# Nanobody mutations against a Roseicella DUF2218 protein

The target is a DUF2218 domain-containing protein from Roseicella.

Target sequence: MPAPQSQGAQDQGAPNQEASAEARVPTAMAGRYLTQLCKHFGHRVPTGIEDGRGWIAFQGGGCTLETDGDSLVMRIAAEDAASLARLEEVAASHLQRFAFRETLQIAWQPVG

Starting nanobody, numbered sequentially along the chain: QVQLVESGGGSAQPGGSLRLSCAVSGSSFKILRAGWFRQAPGKQRELVARIEGDDGETNYADSVKGRFTISRDNGWNTVYLQSNSLKPEDSAVYYCNVFAFNRPIFRIALYWGQGTQVTVSS

Co-folded model of the target and the binder:
């Protein structure tokens, strides 16, 4: 499914924010995990790191990664709700695997 | 900011062809992928075709395979849908979309056009 379908209320020209989510993950290792995620997925999909900020062009969507103090901020935009949920799980499961020395709290919140 | 404007819709006879265009405007962005979707009255919007920004890989809905071709120019200024062998069931509003990486704000977002009507006579 592409962008969320509301029979009576179409999004009026703004990006479709119903298929977007953000996770702010407290961790002192935010920068390390950002780099690990981008390098890992860079073997399969386009990625980049620019001035300590990362992006990943996933199938069905994309993810940006930034550090904000002692937090890793991941933002996903996807084609539809199903793709968003899948990409949330892909990002979270890989981050959790890289964070083998700590237990991370990864909670996705819809953006807009 | 990315803005999308579709054109090239209109009326066709069964078996005819239409070439849809999606003009992509804006600056400081990288197109990660583009797609064409359609929505007929009373139906859900459905994927028609998708093209990846990195390698140009395409994907098509089963209902249009072999009849429709998605493409783009080298600069991603225009995304096309060549729609051949049209059928009455292809009648719908056709929308283009793009995933774009906006470098100044460091965000990836999905942008949609306003749509163009395709009507194929029964």
């Amino acid at each position: 499914m592409p962008a969320p379908q509301s029979q009576g209320a179409q999004d009026q020209g703004a990006p479709n924010q119903e298929a977007s989510a953000e996770a702010r993950v407290p961790t002192a290792m935010a920068g390390r995990y950002l780099t690990q995620l981008c390098k890992h997925f860079g073997h399969r999909v386009p990625t980049g790191i620019e001035d300590g900020r990362g992006w990943i062009a996933f199938q069905g969507g994309g993810c940006t990664l930034e550090t904000d103090g002692d937090s890793l901020v991941m933002r996903i935009a996807a084609e539809d709700a199903a793709s968003l949920a899948r990409l949330e799980e892909v990002a979270a499961s890989h981050l959790q695997r890289f964070a083998f020395r700590e237990t991370l709290q990864i909670a996705w919140q819809p953006v807009g | 900011q990315v803005q999308l404007v579709e054109s090239g819709g209109g009326s066709a006879q069964p078996g005819g062809s239409l070439r849809l265009s999606c003009a992509v405007s804006g600056s400081s962005f990288k197109i990660l992928r583009a797609g064409w979707f359609r929505q007929a009255p009373g139906k859900q919007r459905e994927l028609v075709a998708r093209i990846e920004g990195d390698d140009g890989e395409t994907n098509y809905a089963d209902s249009v395979k072999g009849r429709f071709t998605i493409s783009r120019d080298n600069g991603w200024n225009t995304v096309y849908l060549q729609s051949n062998s049209l059928k009455p069931e292809d009648s719908a509003v056709y929308y283009c979309n793009v995933f774009a990486f906006n470098r100044p704000i460091f965000r990836i977002a999905l942008y949609w056009g306003q749509g163009t009507q395709v009507t194929v006579s029964s």

All structures and outcomes here are computed predictions, and real binding may differ.

## E52Y + D54F

Q: What is the predicted binding consequence of E52Y + D54F?

A: Essentially unaltered binding. In the binder's CDR2, Tyr52 rests against the target's Gln59, which Glu52 only grazed, and Phe54 takes over Asp54's contact with target Pro46. The pose shifts, bringing binder Phe37 against target Glu79. Extra aromatic surface seems to earn little at these target loops, and the starting design remains the parent sequence.

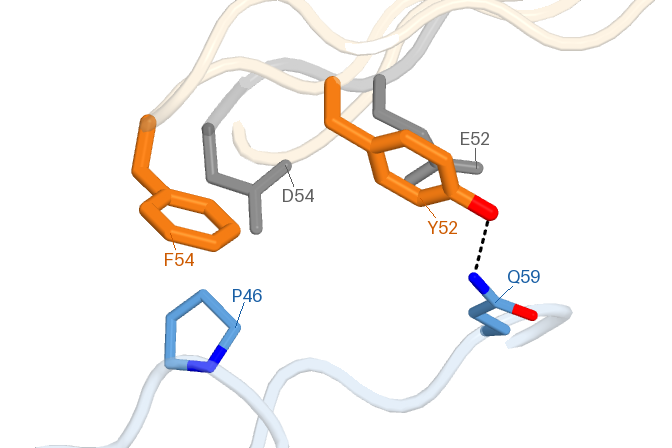
E52Y + D54F near target Pro46 and Gln59, with old side chains gray, new ones orange and target residues blue. Dashes in these pictures mark polar contacts in a single prediction; the text counts only contacts that most of the models share.

## F106R

Q: What verdict does the prediction give F106R?

A: Strongly unfavourable; expected binding falls sharply. Phe106, in CDR3, lies across the target's strand residues Glu50, Arg53, Gly54, Thr64 and Glu66. With arginine, the binder cannot be placed reliably. The nearby glutamates might seem to invite a positive charge, but the site probably needs a flat ring to cover the space over Gly54. The mutation is dropped.

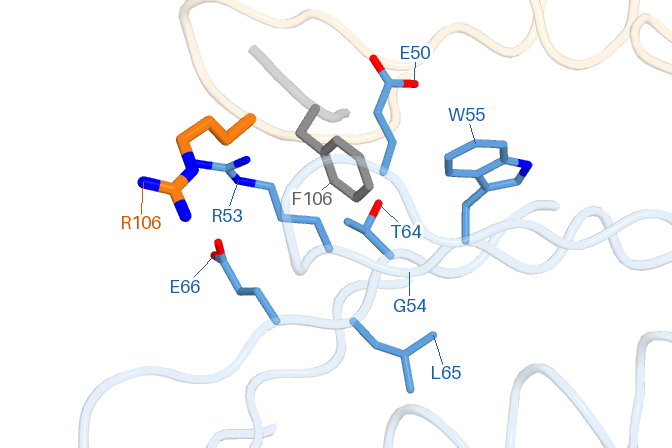
F106R beside target Glu50, Arg53, Gly54, Thr64 and Glu66.

## F101W + I108V

Q: Where does F101W + I108V stand relative to the parent sequence in predicted binding?

A: Far behind, so the parent stays. In CDR3, Phe101 contacts the target's Trp55, and Ile108 its Gly62 and Thr64. The variant yields no trustworthy complex. Tryptophan may crowd the first site, or valine may underfill the second; the pair cannot tell us which.

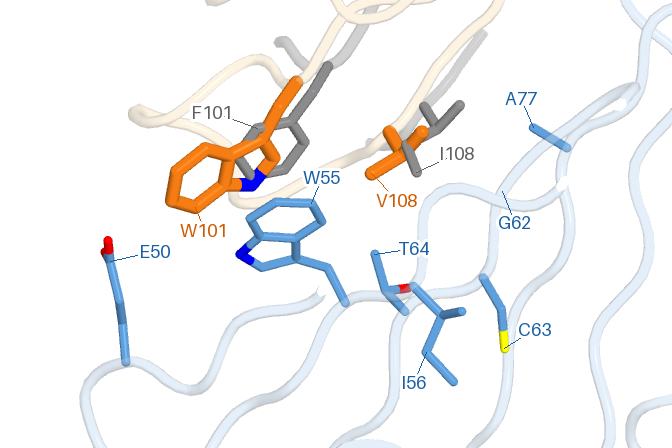
F101W + I108V near target Trp55, Gly62 and Thr64.

## F99Y + R107Y

Q: Does F99Y + R107Y bring stronger predicted binding than the parent sequence?

A: No, it weakens greatly, and both mutations are discarded. In CDR3, Phe99 touches the target's Gly60, Gly61 and Ala77 through Glu79, while Arg107 forms a salt bridge with target Glu66 despite lying near the positive Arg75. The variant's position is too uncertain to read contacts. Losing the charge pair is a plausible cause, though the added hydroxyl at 99 could also matter.

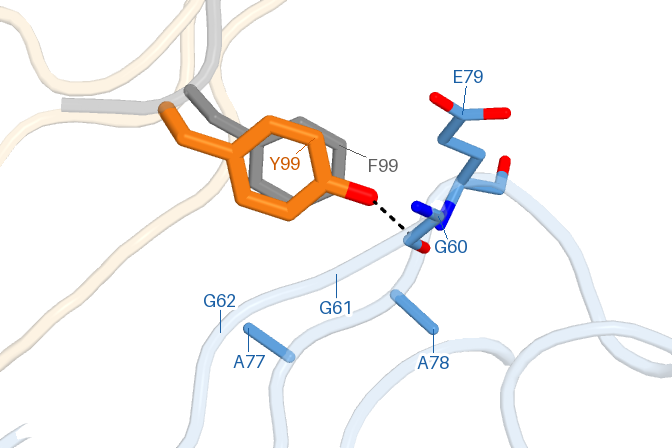
F99Y near target Gly60, Gly61, Ala77, Ala78 and Glu79.

## L32H + F106I

Q: Is predicted binding lost with L32H + F106I?

A: Yes, it declines steeply, with no dependable pose, and the parent stands. Histidine makes CDR1 more polar where Leu32 meets the target's Ala57. Isoleucine keeps binder position 106 hydrophobic but replaces its broad ring with a branched chain. Either could disrupt the fit.

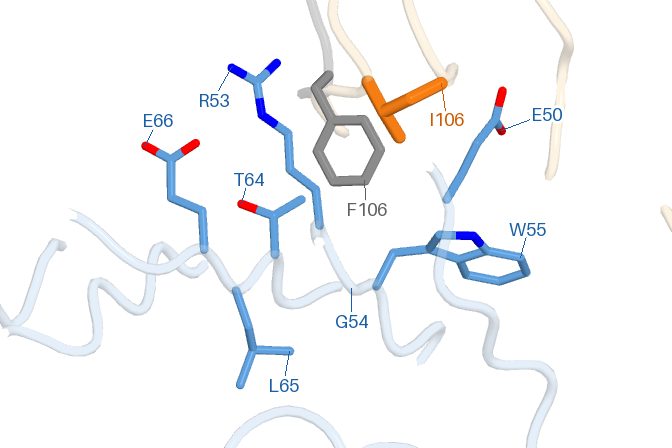
F106I beside target Glu50, Arg53, Gly54, Thr64 and Glu66.

## F106I + R107F

Q: Would the binder be expected to bind better or worse after F106I + R107F?

A: Much worse, and again no arrangement is credible. The variant removes both the ring over the target's Gly54 and the charge that pairs with its Glu66. Hydrophobicity alone appears insufficient for this stretch of CDR3, and the parent is kept.

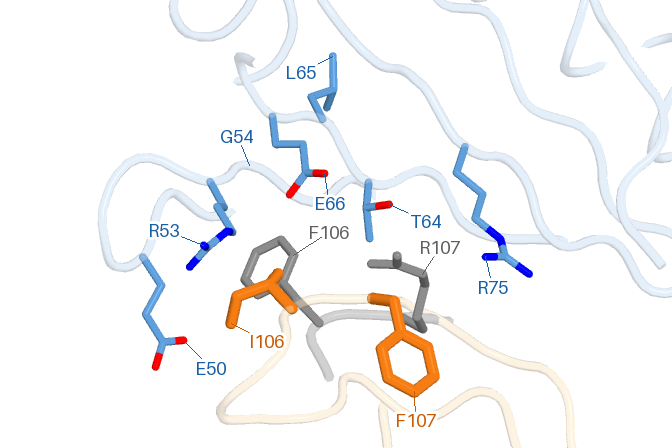
F106I + R107F near target Gly54, Thr64, Glu66 and Arg75.

## R103H + A109V

Q: What do R103H + A109V do to predicted binding?

A: They leave it about the same. In CDR3, Arg103's salt bridge to the target's Glu50 becomes a hydrogen bond from His103. Ala109 touched target Pro15, whereas Val109 only brushes target Glu18. As the pose shifts, binder Leu32 reaches target Trp55, and hydrogen bonds link binder Arg33 to target Ala57 and binder Leu110 to target Glu18. These exchanges may roughly cancel, and neither mutation is kept.

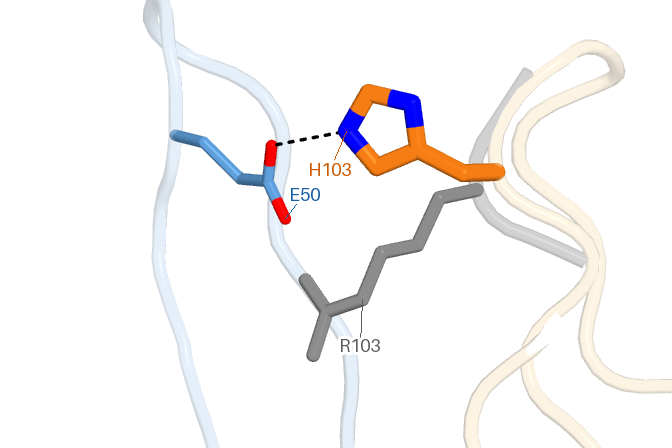
R103H beside target Glu50.

## L110F

Q: How does the prediction judge L110F?

A: Favourably; modelled binding goes up. Leu110, in CDR3, only skims the target, while Phe110 settles against target Glu18, Ala78 and Glu79. The binder shifts, its framework Trp112 gains a hydrogen bond to Glu18, and its Phe99 lets go of Ala78 and Glu79. The larger ring probably fills space that leucine leaves open. This variant becomes the parent sequence.

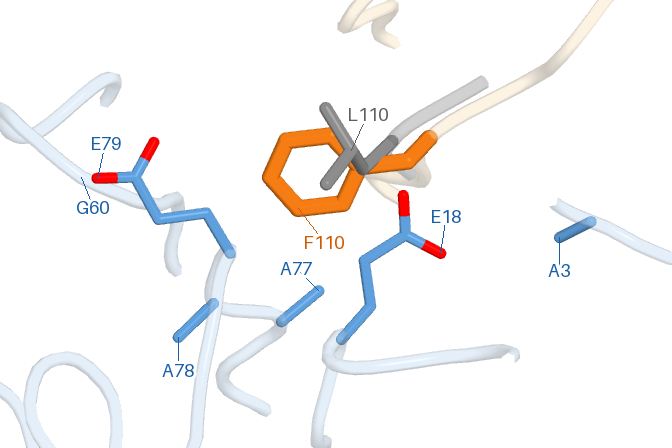
L110F near target Glu18, Ala78 and Glu79.

## L32I + I108F

Q: Where does L32I + I108F fall against the parent sequence in expected binding?

A: Ahead of it. In this parent, Ile108 touches the target's Trp55, Gly62 and Thr64; Phe108 adds Ile56, Ala57 and Cys63, spanning two strands. Ile32 keeps target Ala57 but gives up Leu32's contact with Trp55. In the adjusted pose, binder Phe106 reaches Trp55 and Phe110 reaches target Ala77. A ring plausibly suits the shallow surface around Gly62, though its contribution is not isolated. Both mutations are carried forward.

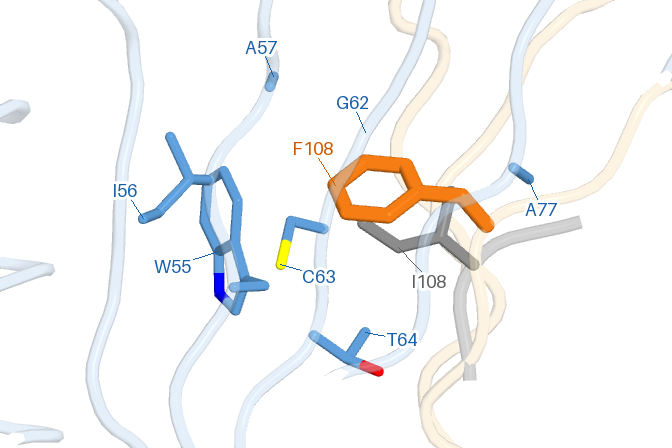
I108F against target Trp55, Ile56, Ala57, Gly62, Cys63 and Thr64.

## F99Y

Q: Does F99Y strengthen predicted binding?

A: No, it roughly matches the parent, which is retained. Phe99 now rests on the target's Gly61 and Gly62, and Tyr99 makes hydrogen bonds to their backbone and that of Phe58. But the pose moves: binder Arg33 loses its own bond to Phe58, and Phe106 leaves target Glu66. This tolerance suggests that R107Y caused the earlier decline, although the parent was different then.

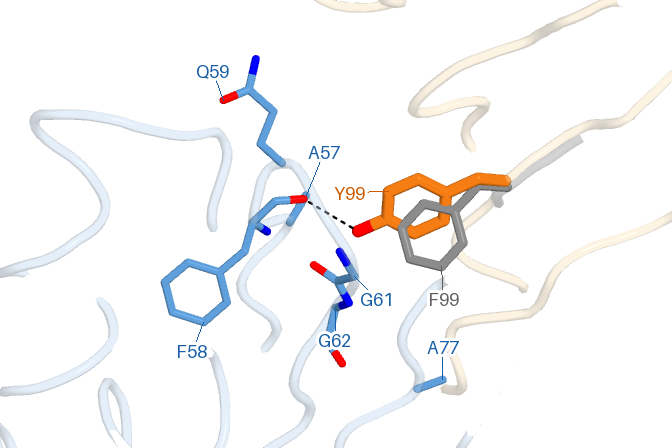
F99Y near target Phe58, Gly61 and Gly62.

## R50N + F106W

Q: Does R50N + F106W cost any predicted binding?

A: No, it is about preserved. In CDR2, Arg50's salt bridge to the target's Glu79 disappears, and Asn50 finds no lasting partner. Trp106 keeps the phenylalanine's contacts, adds target Glu50 and donates a hydrogen bond to the Gly54 backbone. Binder Phe101 gains target Thr64, while Arg33 loses its bond to target Phe58. Position 106 appears to accept another aromatic ring, though gains may mask losses here. The parent is unchanged.

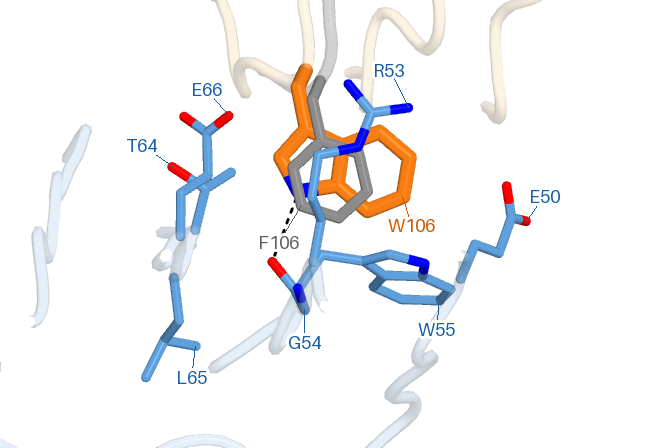
F106W beside target Glu50, Arg53, Gly54, Trp55, Thr64 and Glu66.

## F110D

Q: Is the binder predicted to do better or worse after F110D?

A: Worse. Phe110 covers the target's Glu18, Ala77, Ala78 and Glu79; Asp110 keeps only Glu18, setting negative charge beside negative charge. The binder moves and its Arg33 pairs with Glu79, but the hydrogen bonds from Arg33 to target Phe58 and from Trp112 to Glu18 are lost. Poorer packing and repulsion probably both contribute. Phe110 stays.

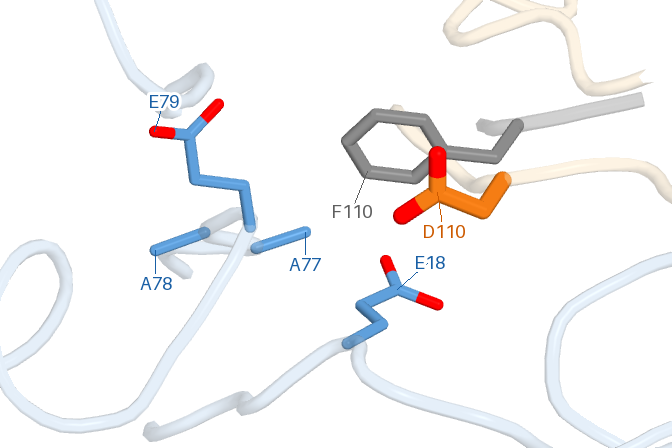
F110D near target Glu18, Ala77, Ala78 and Glu79.

## F108L + F110W

Q: How would you summarise the predicted effect of F108L + F110W?

A: Binding is little changed. Leu108 gives up the target's Ile56 and Ala57, while Trp110 keeps the phenylalanine's partners and extends to target Gly60 and Gly61. With the shift in pose, target Trp55 gains binder Ile32 and loses Phe106. A gain at 110 may offset a loss at 108. The parent remains.

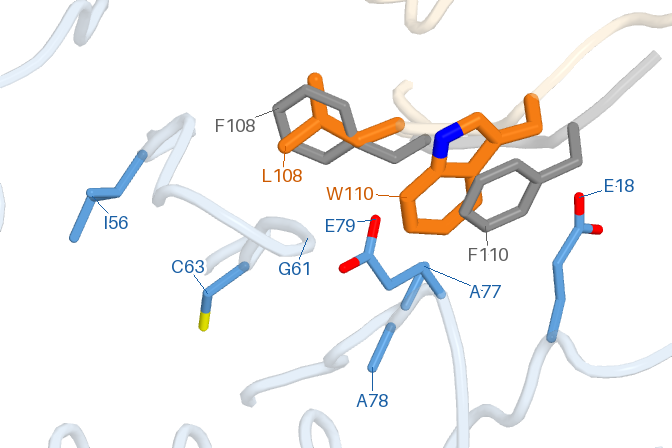
F108L + F110W near target Glu18, Ile56, Gly61, Cys63 and Ala77 through Glu79.

## F110V

Q: What is the computed verdict on F110V?

A: Unfavourable; predicted binding goes down. Val110 touches the target's Glu18 and bonds to it through the binder backbone, but leaves Ala77 through Glu79. Binder Arg33 again pairs with Glu79 as the pose shifts, while Trp112 loses Glu18 and Phe106 loses target Glu66. Since valine is uncharged, small size seems enough to hurt here. Phe110 is retained.

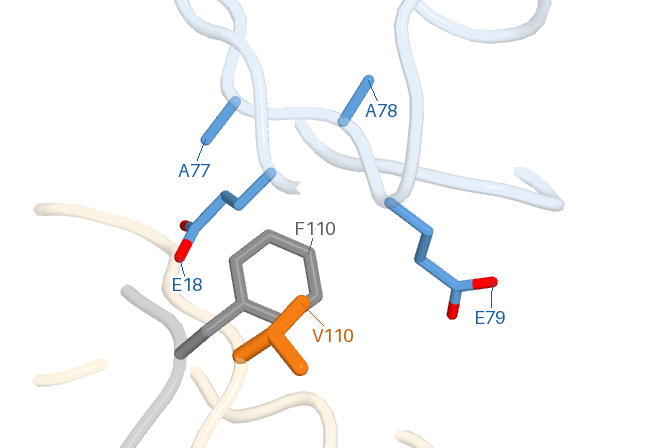
F110V near target Glu18, Ala77, Ala78 and Glu79.

## F101L + F110W

Q: How does F101L + F110W compare with the parent sequence in predicted binding?

A: It comes out ahead. In a shifted pose, Leu101 meets the target's Trp55 just as Phe101 did, and Trp110 adds target Gly61 to the patch Phe110 covered. Broader coverage at 110 or an easier fit at 101 could be responsible; neither mutation is tested alone. Both enter the parent sequence.

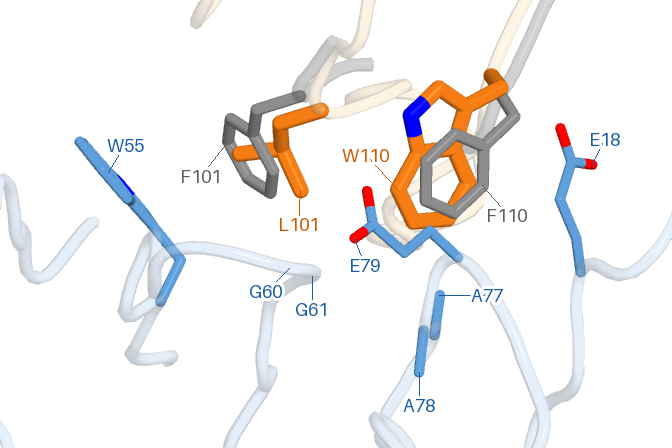
F101L + F110W near target Glu18, Trp55, Gly61 and Ala77 through Glu79.

## I32V + L101M

Q: Does I32V + L101M improve on the parent's modelled binding?

A: No, it weakens, and the pair is set aside. The pose shifts, yet Val32 still touches the target's Ala57 and Met101 its Trp55, as their predecessors did. The contacts do not explain the decline.

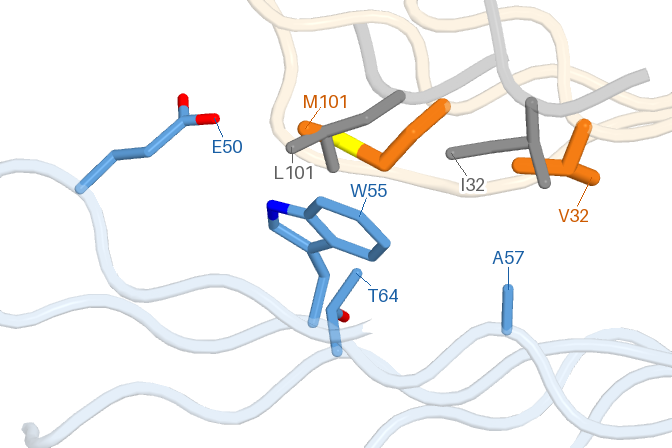
I32V + L101M near target Trp55 and Ala57.

## E52D + L101Y

Q: Is expected binding lost with E52D + L101Y?

A: Yes, it declines. Asp52, like Glu52, hardly reaches the target's Gln59, and Tyr101 keeps Leu101's contact with target Trp55. However, the pose changes: binder Phe106 trades Trp55 for target Leu65, and Arg107 loses its salt bridge to target Glu66. The bulkier tyrosine may displace CDR3, though Asp52 cannot be excluded. Neither is kept.

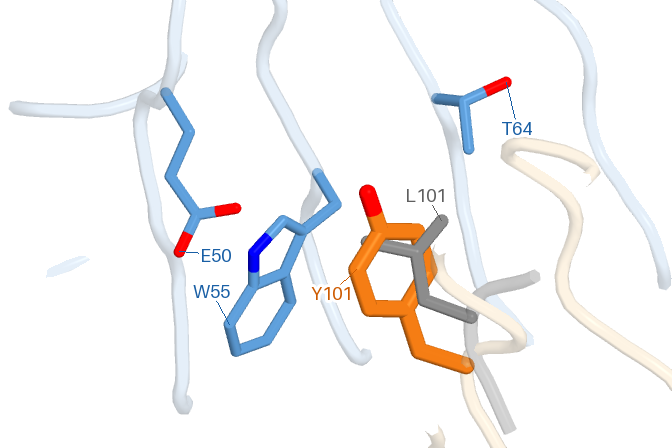
L101Y near target Glu50, Trp55 and Thr64.

## What this target wants from a binder

The best design carries L32I + F101L + I108F + L110W. It is predicted to bind far better than the start, with a confidently modelled interface.

Final sequence: QVQLVESGGGSAQPGGSLRLSCAVSGSSFKIIRAGWFRQAPGKQRELVARIEGDDGETNYADSVKGRFTISRDNGWNTVYLQSNSLKPEDSAVYYCNVFALNRPIFRFAWYWGQGTQVTVSS

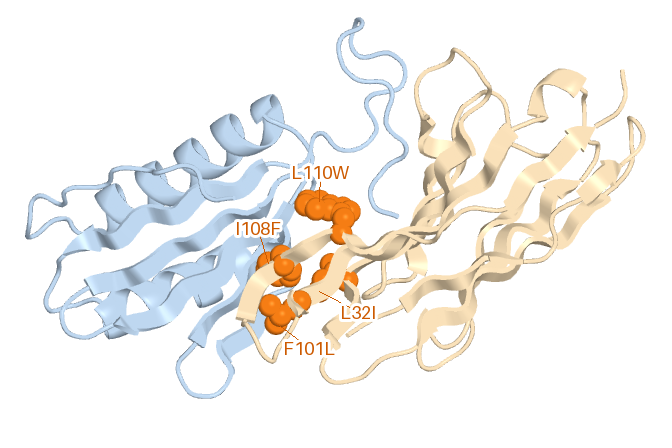
The final complex, with the target pale blue, the binder pale orange and side chains that differ from the start as orange spheres.

The predictions favor a CDR3 that lays broad rings across the target's strands. Binder position 106 suits phenylalanine or tryptophan over target Gly54, and Phe108 spans the surface from target Trp55 to Thr64. Position 110 favors a large aromatic between target Glu18 and Ala77 through Glu79, the preference best supported by single mutations.

Around these rings, the favored design keeps binder Arg107 paired with target Glu66, Leu101 against target Trp55 and Ile32 against target Ala57. Hydrogen bonds from binder Arg33 to target Phe58 and from Trp112 to target Glu18 add support. Binder position 99 accepts phenylalanine or tyrosine, and 103 appears to tolerate histidine in place of arginine.

The predictions argue against small or acidic residues at binder position 110 and arginine at 106. Less certainly, because the mutations come in pairs, they discourage isoleucine at 106, aromatics at 107, and tryptophan or tyrosine at 101.